Client: A histidine gives this target its name: it is a histidine-containing phosphotransfer (HPt) domain protein from Salinibacter ruber. We have an 87-residue minibinder to pair with it.

The target sequence is: MSSSGTESPDSRGRLPSSGHLSSSLKRIKDAPVVHTDALRQQASDLGTDALDAPIVRQLVSSFLESSREAVPAVIEAVENNEWDDAAKAAHRIKGGAGHVGAEALAEAGRAIEHGIEEERFDRVRRVAKVLPKTLSNAESKLRETVGSLPK

The starting binder is: MSRRKMTEEEREELARRLREKIKKVGLLDDPEKFEFLKALMKAVYAEEFIEKAIEIAERLNREEGGEYADVVEAARELRREWRRRHR

Predicted complex (target, then binder):
Amino acid sequence: MSSSGTESPDSRGRLPSSGHLSSSLKRIKDAPVVHTDALRQQASDLGTDALDAPIVRQLVSSFLESSREAVPAVIEAVENNEWDDAAKAAHRIKGGAGHVGAEALAEAGRAIEHGIEEERFDRVRRVAKVLPKTLSNAESKLRETVGSLPK
Amino acid sequence: MSRRKMTEEEREELARRLREKIKKVGLLDDPEKFEFLKALMKAVYAEEFIEKAIEIAERLNREEGGEYADVVEAARELRREWRRRHR
Repeated sequence: MSSSGTESPDSRGRLPSSGHLSSSLKRIKDAPVVHTDALRQQASDLGTDALDAPIVRQLVSSFLESSREAVPAVIEAVENNEWDDAAKAAHRIKGGAGHVGAEALAEAGRAIEHGIEEERFDRVRRVAKVLPKTLSNAESKLRETVGSLPK
Repeated sequence: MSRRKMTEEEREELARRLREKIKKVGLLDDPEKFEFLKALMKAVYAEEFIEKAIEIAERLNREEGGEYADVVEAARELRREWRRRHR
């Protein structure tokens, strides 16, 4: 009776939808765009308390220049199923972003690297799609935090 | 010999040239290479860091089959700029 009358094909769906917006994408979304304590630690290591000191701006500029090369490299490698190249470029993103506190971008790099290791290539493709926006967000926040960058 | 401190604009241009030379070698993705990048950056602002930066660059260049020759050259050029301005 009532149980037999309520069955429908969509109640049995196995499709991962919004509920399987992967934990990788959720971690990227939830991570700070820039964690200023981490950047402040690098500033201290460079000999300054000021996040707008020229040497801190120089570090941030170097990171952004590296990431502007690495993000397209990941995307191209993922499009061509060149997984070793993709992991190598994602490793660069993870490392550089971590040093300046760009934690959302670092998590994106980590998720791609680990997704390739686990052969979760659909996840890798989804994360690769958000890399340009994730980098743009990091750049905007870093510019707000440290001020004008060289060039 | 002329003694003239680097202006901020001259320092920024030298720093820009250093960045162009080092971005090719991925100094950000290895902790030891990242410490070398920081040493180079400090050497733009304080001469006492330049000899350490040169030592590390030369070691990395030897260990990596000459791949860091441009970085060694950049560090030596920085030393020459300091010597020129502090004499």

How do the two meet?

Consultant: Every structure and outcome here is computed, and none is measured. The binder uses its first two helices and the loop between them. Its second helix lays F34, M41 and Y45 against a largely nonpolar patch that includes target I55 and L59, while its first helix faces target E65 and E69. Each trial mutates the binder and is compared with the parent sequence, meaning the best design so far.

Client: The first trial combines E20R and L28W. Is that favourable for binding?

Consultant: Yes, it is predicted to be favourable, and both mutations enter the parent sequence. In the loop, L28 offers a backbone hydrogen bond to target H99. W28 spreads its large ring over target L59, S62, F63, S66, G96 and H99, plausibly filling space that leucine leaves empty. R20 makes no lasting contact, but it removes an acid from beside target E65. Either mutation could contribute.

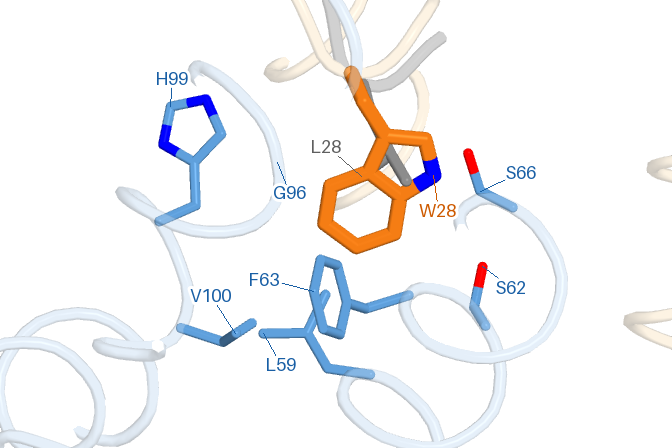
L28W beside target L59, S62, F63, S66, G96 and H99, with the old side chain gray, the new one orange and target residues blue. Dashes in these pictures mark polar contacts in a single prediction; some don't hold up in repeat predictions, and the text doesn't count them.

Client: Do E12A, E35D and Y45P make the association less stable?

Consultant: Yes, far less stable in the prediction, so the parent sequence stays. No reliable bound arrangement emerges. In the parent, E12 touches target P150, E35 has no consistent partner, and Y45 covers target P54 and I55. Proline removes that ring and tends to disrupt helices, making it my main suspect.

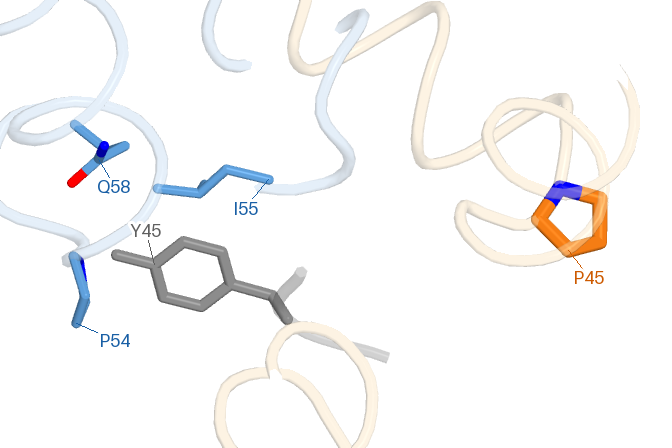
Y45P near target P54, I55 and Q58, with the variant overlaid on the parent's pose.

Client: Do E12L, F34V and K42L strengthen binding?

Consultant: No, predicted binding gets much weaker, and we keep the parent. The variant cannot be placed with confidence. Besides altering E12, it shrinks F34, which rests on target Q42, L59 and H99. It also removes the amine of K42, which hydrogen-bonds to the backbone of target D45. Valine probably lacks phenylalanine's reach, but the effects cannot be separated.

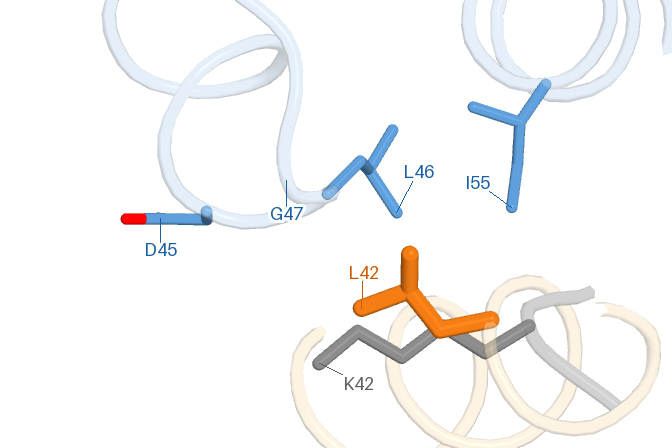
K42L beside target D45, L46 and I55.

Client: If M41L is introduced, what happens to binding?

Consultant: Predicted binding increases, and L41 is carried forward. In the second helix, methionine touches target I55, Q58 and L59, whereas leucine keeps to the nonpolar I55 and L59. Target Q58 now meets binder A15 and hydrogen-bonds to binder R19. This mutation comes alone, so it earns the credit. A compact hydrophobic side chain seems to fit here while letting the first helix settle.

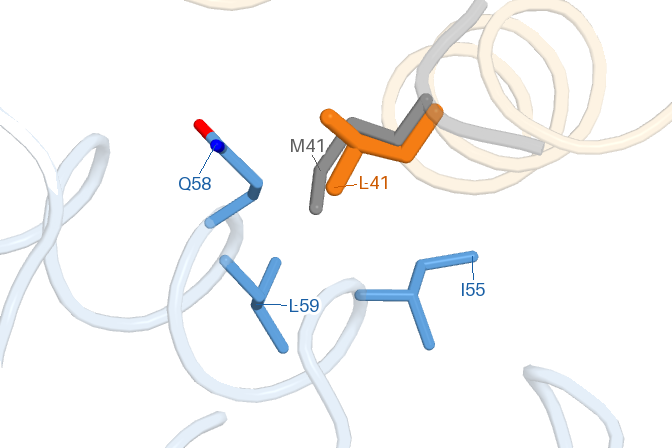
M41L beside target I55, Q58 and L59.

Client: Do E8R and F34Y compromise recognition of the target?

Consultant: Yes, modelled recognition is severely compromised, and neither is kept. There is no trustworthy complex to inspect. In the parent, E8 only grazes target P54, while F34 sits against target Q42, L59 and H99. Tyrosine's hydroxyl may lack room or a partner there, though the charge reversal at position 8 could also matter.

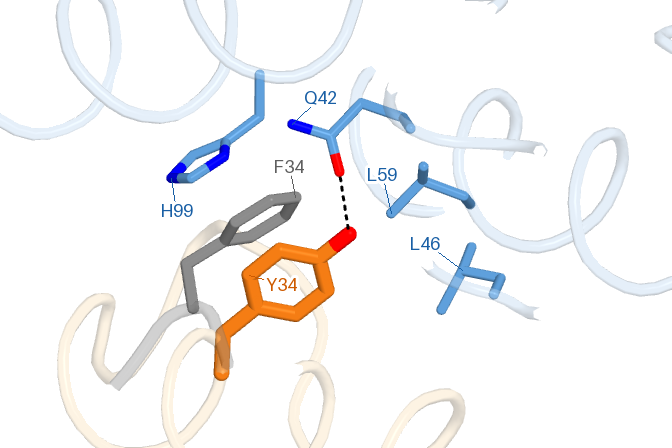
F34Y among target Q42, L46, L59 and H99.

Client: What is the verdict on R19V, D29E and I50V: tighter, looser or the same?

Consultant: Tighter, as predicted, and all three join the parent sequence. V19, in the first helix, just brushes target S62, giving up arginine's hydrogen bonds and its salt bridge to target E65. In the loop, E29 lies against target H91 and R92, without D29's backbone hydrogen bond to H91. V50, in the third helix, stays off the interface. Binder E8 settles onto target P54, but W28 stops packing against target H99. With so much surrendered, the contacts do not explain the gain.

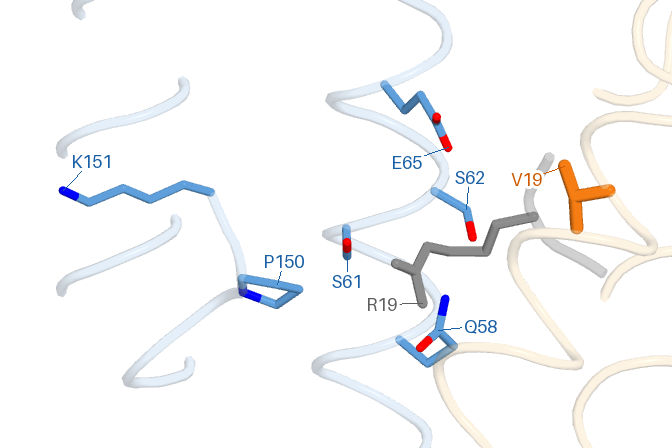
R19V near target Q58, S61, S62 and E65.

Client: Are E29L and K42R favourable for binding?

Consultant: No, they are predicted to be strongly unfavourable, so the parent stands. R42 lies on target L46 just as lysine does. L29 touches target R92 and makes a backbone hydrogen bond to target H91, but binder W28 loses its own to target H99. Removing an acid from beside R92 may be costly, as may disturbing the loop.

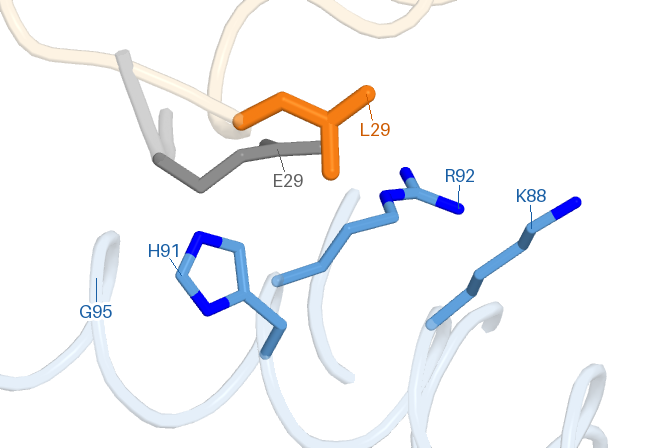
E29L beside target H91, R92 and G95.

Client: Do R16A and K23R destabilise the association?

Consultant: Yes, the computed association is much less stable, and both are dropped. These positions are in the first helix. R16 lightly touches target Q58, E65 and P150, and alanine retains only a faint contact with Q58. R23 preserves lysine's salt bridges to target E65 and E69. Losing the positive charge at 16 may hurt, but these modest contact changes hardly account for so large a fall.

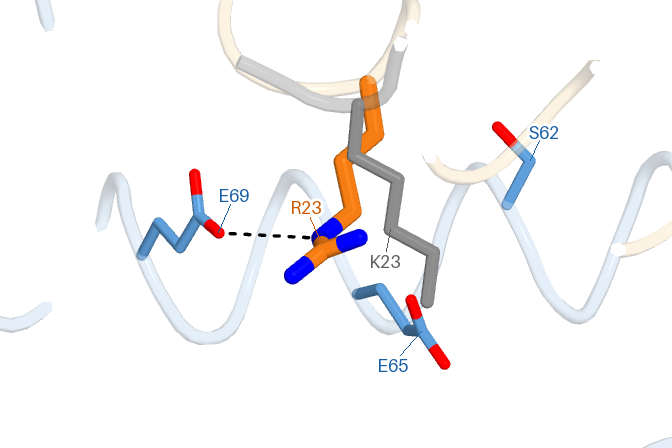
K23R near target S62, E65 and E69, with the parent binder overlaid on the new pose.

Client: Do E12Y, R16M and L37R strengthen binding?

Consultant: No, binding is expected to be far weaker, leaving the parent unchanged. No credible docking results. E12 and R16 make only glancing contacts in the parent, but L37, in the second helix, leans on target L59. Putting a charge against that leucine is a likely penalty, although R16 is lost here too.

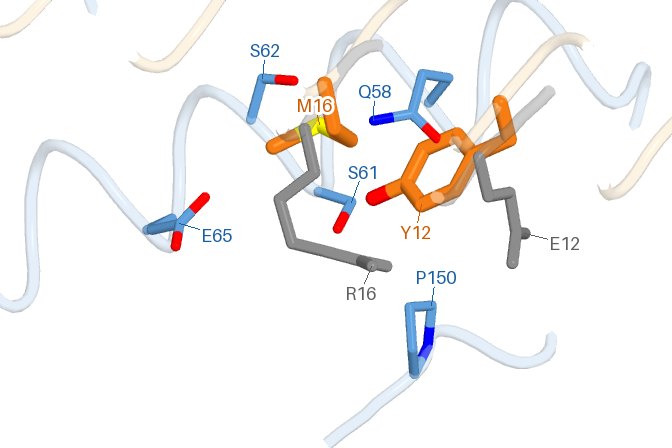
E12Y and R16M near target Q58, E65 and P150, with the variant superimposed on the parent's pose.

Client: What happens to binding with K23E and K33L?

Consultant: It increases in the model, and both are carried forward. K23 pairs with target E65 and E69. Glutamate takes different partners, hydrogen-bonding to target S66 and forming a salt bridge with target R92. Binder R16 then takes over the bridge to E65, and binder K42 reaches target I55. Position 33 has no regular target contact before or after. The new charge pairing is the likelier explanation, though K23E is not tested alone.

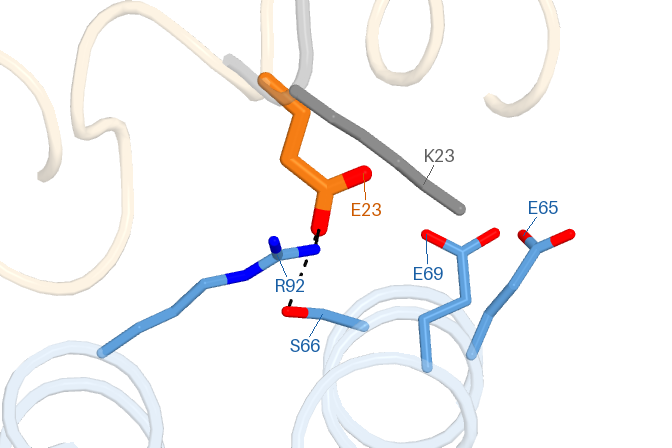
K23E among target E65, S66, E69 and R92.

Client: Do E23H and E29H compromise recognition?

Consultant: Yes, predicted recognition suffers, so the glutamates remain. H23 hydrogen-bonds to target E69 but abandons target S66 and R92, and binder R16 loses its bridge to target E65. H29 still touches target H91 and R92. A mostly neutral histidine presumably cannot replace an acid beside that arginine.

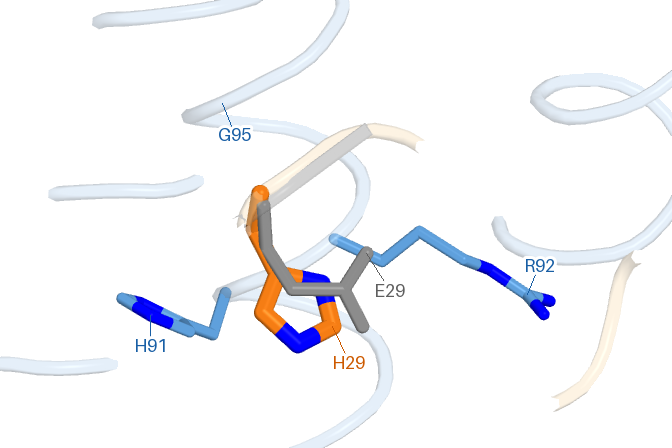
E29H beside target H91, R92 and G95.

Client: And E12D with K38R: tighter, looser or the same?

Consultant: Looser, by the prediction, and the parent is retained. D12 still touches target P150. In the second helix, R38 keeps lysine's hydrogen bond to target Q42 and its contacts with target D45 and L46, but loses the salt bridge to D45. Binder E8 gains a bridge to target R57, while binder K42 leaves target I55. Lysine may suit this spot better, though D12 could share responsibility.

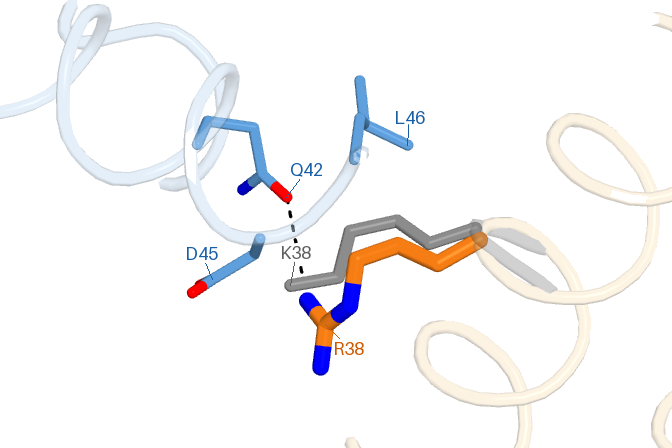
K38R beside target Q42, D45 and L46.

Client: Is the pair W28P and Y45T favourable?

Consultant: No, it is computed to be highly unfavourable and is discarded. The model finds no convincing way to seat the binder. W28's broad contact around target F63 and G96 is removed, along with Y45's ring on target P54, I55 and Q58 and its hydrogen bond to the P54 backbone. Such small replacements probably cannot cover either surface.

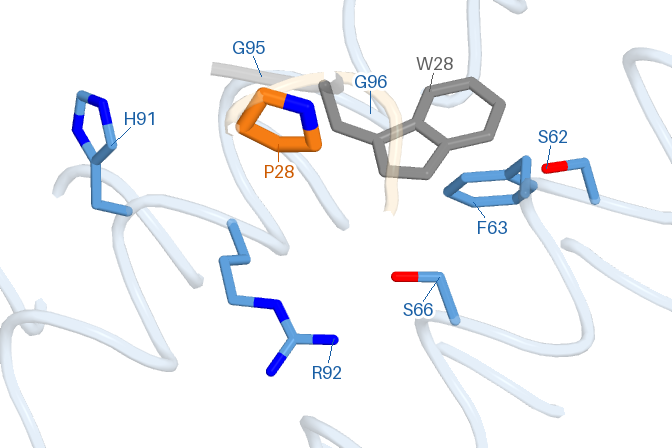
W28P near target S62, F63, S66, R92 and G96.

Client: Do R20Q and Y45W make the association less stable?

Consultant: No, predicted stability is about the same, so the parent stays. Q20 skims target E65 as arginine does. W45 loses the hydrogen bond to the target P54 backbone but still covers target P54, I55 and Q58. That suggests a large aromatic surface matters more here than the hydroxyl.

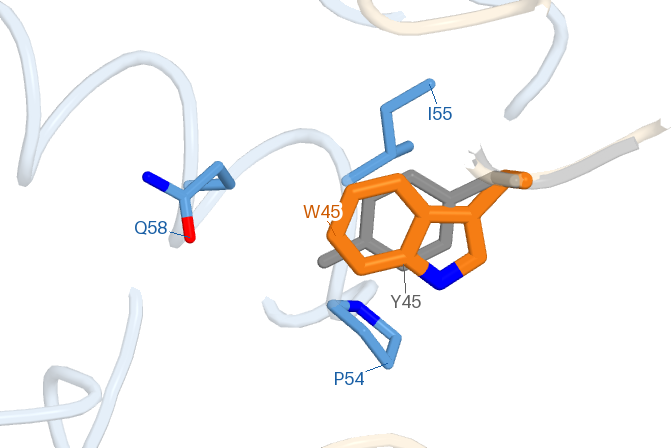
Y45W against target P54, I55 and Q58.

Client: Do F34L, L37T and Y45H strengthen binding?

Consultant: No, modelled binding weakens sharply, and none is kept. L34 holds on to target H99 but loses target Q42 and L59. T37 gives up a light touch on L59, and H45 reaches only target I55. Binder E23 also leaves target S66. Thinner packing along the second helix is the probable cause, with no single mutation isolated.

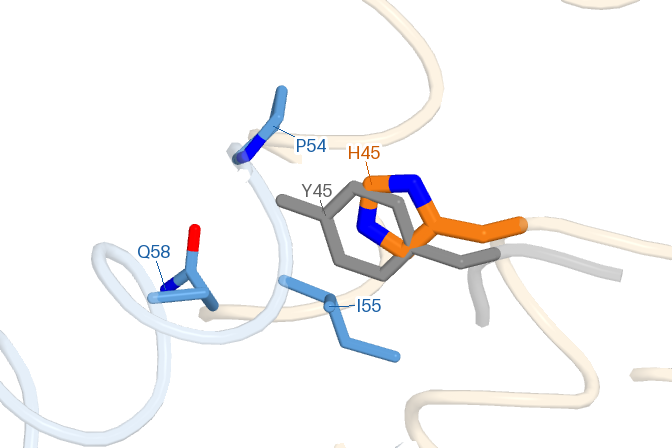
Y45H near target P54, I55 and Q58.

Client: If R16S and E23V go in, what happens to binding?

Consultant: Predicted binding decreases greatly, and the parent remains. Neither new side chain keeps a target contact. R16's bridge to target E65 disappears, as do E23's bridge to target R92 and hydrogen bond to target S66. Short, uncharged residues appear unable to serve this polar surface.

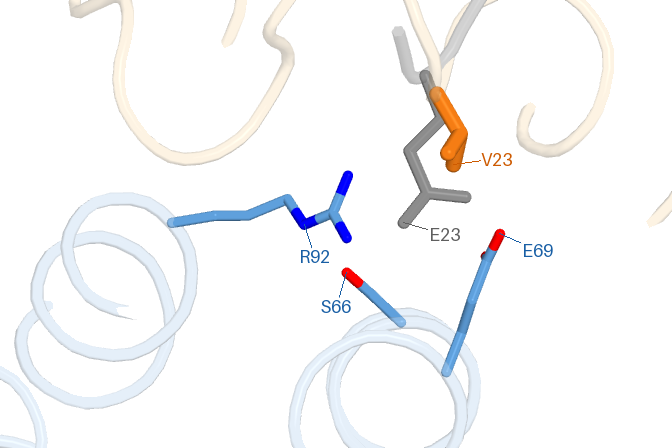
E23V near target S66, E69 and R92.

Client: Which design is best overall?

Consultant: The parent sequence from the tenth trial, carrying R19V, E20R, K23E, L28W, D29E, K33L, M41L and I50V. Its interface is confidently modelled, and its predicted binding is far better than the starting design's.

Its sequence is: MSRRKMTEEEREELARRLVRKIEKVGLWEDPELFEFLKALLKAVYAEEFVEKAIEIAERLNREEGGEYADVVEAARELRREWRRRHR

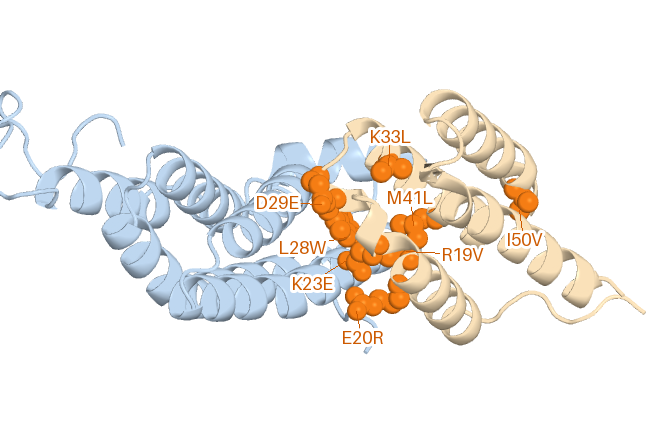
The whole final complex, with the target pale blue, the binder pale orange and side chains that differ from the start as orange spheres.

Client: So what does this target want from a binder?

Consultant: The predictions favour a hydrophobic centre with matched charges around it. That means tryptophan at binder position 28 against target L59, F63 and G96, phenylalanine at 34 between target Q42, L59 and H99, and leucine at 41 on target I55 and L59. Position 45 suits tyrosine or tryptophan over target P54 and I55. Around these, they favour R16 facing target E65, K38 facing target D45, and glutamates at 23 and 29 beside target R92.

They argue against shrinking the aromatic residues, adding a hydroxyl at 34, placing proline in the second helix or a charge at 37, and neutralising the charged partners. Only M41L is tested alone, so the other preferences are inferences from combined mutations.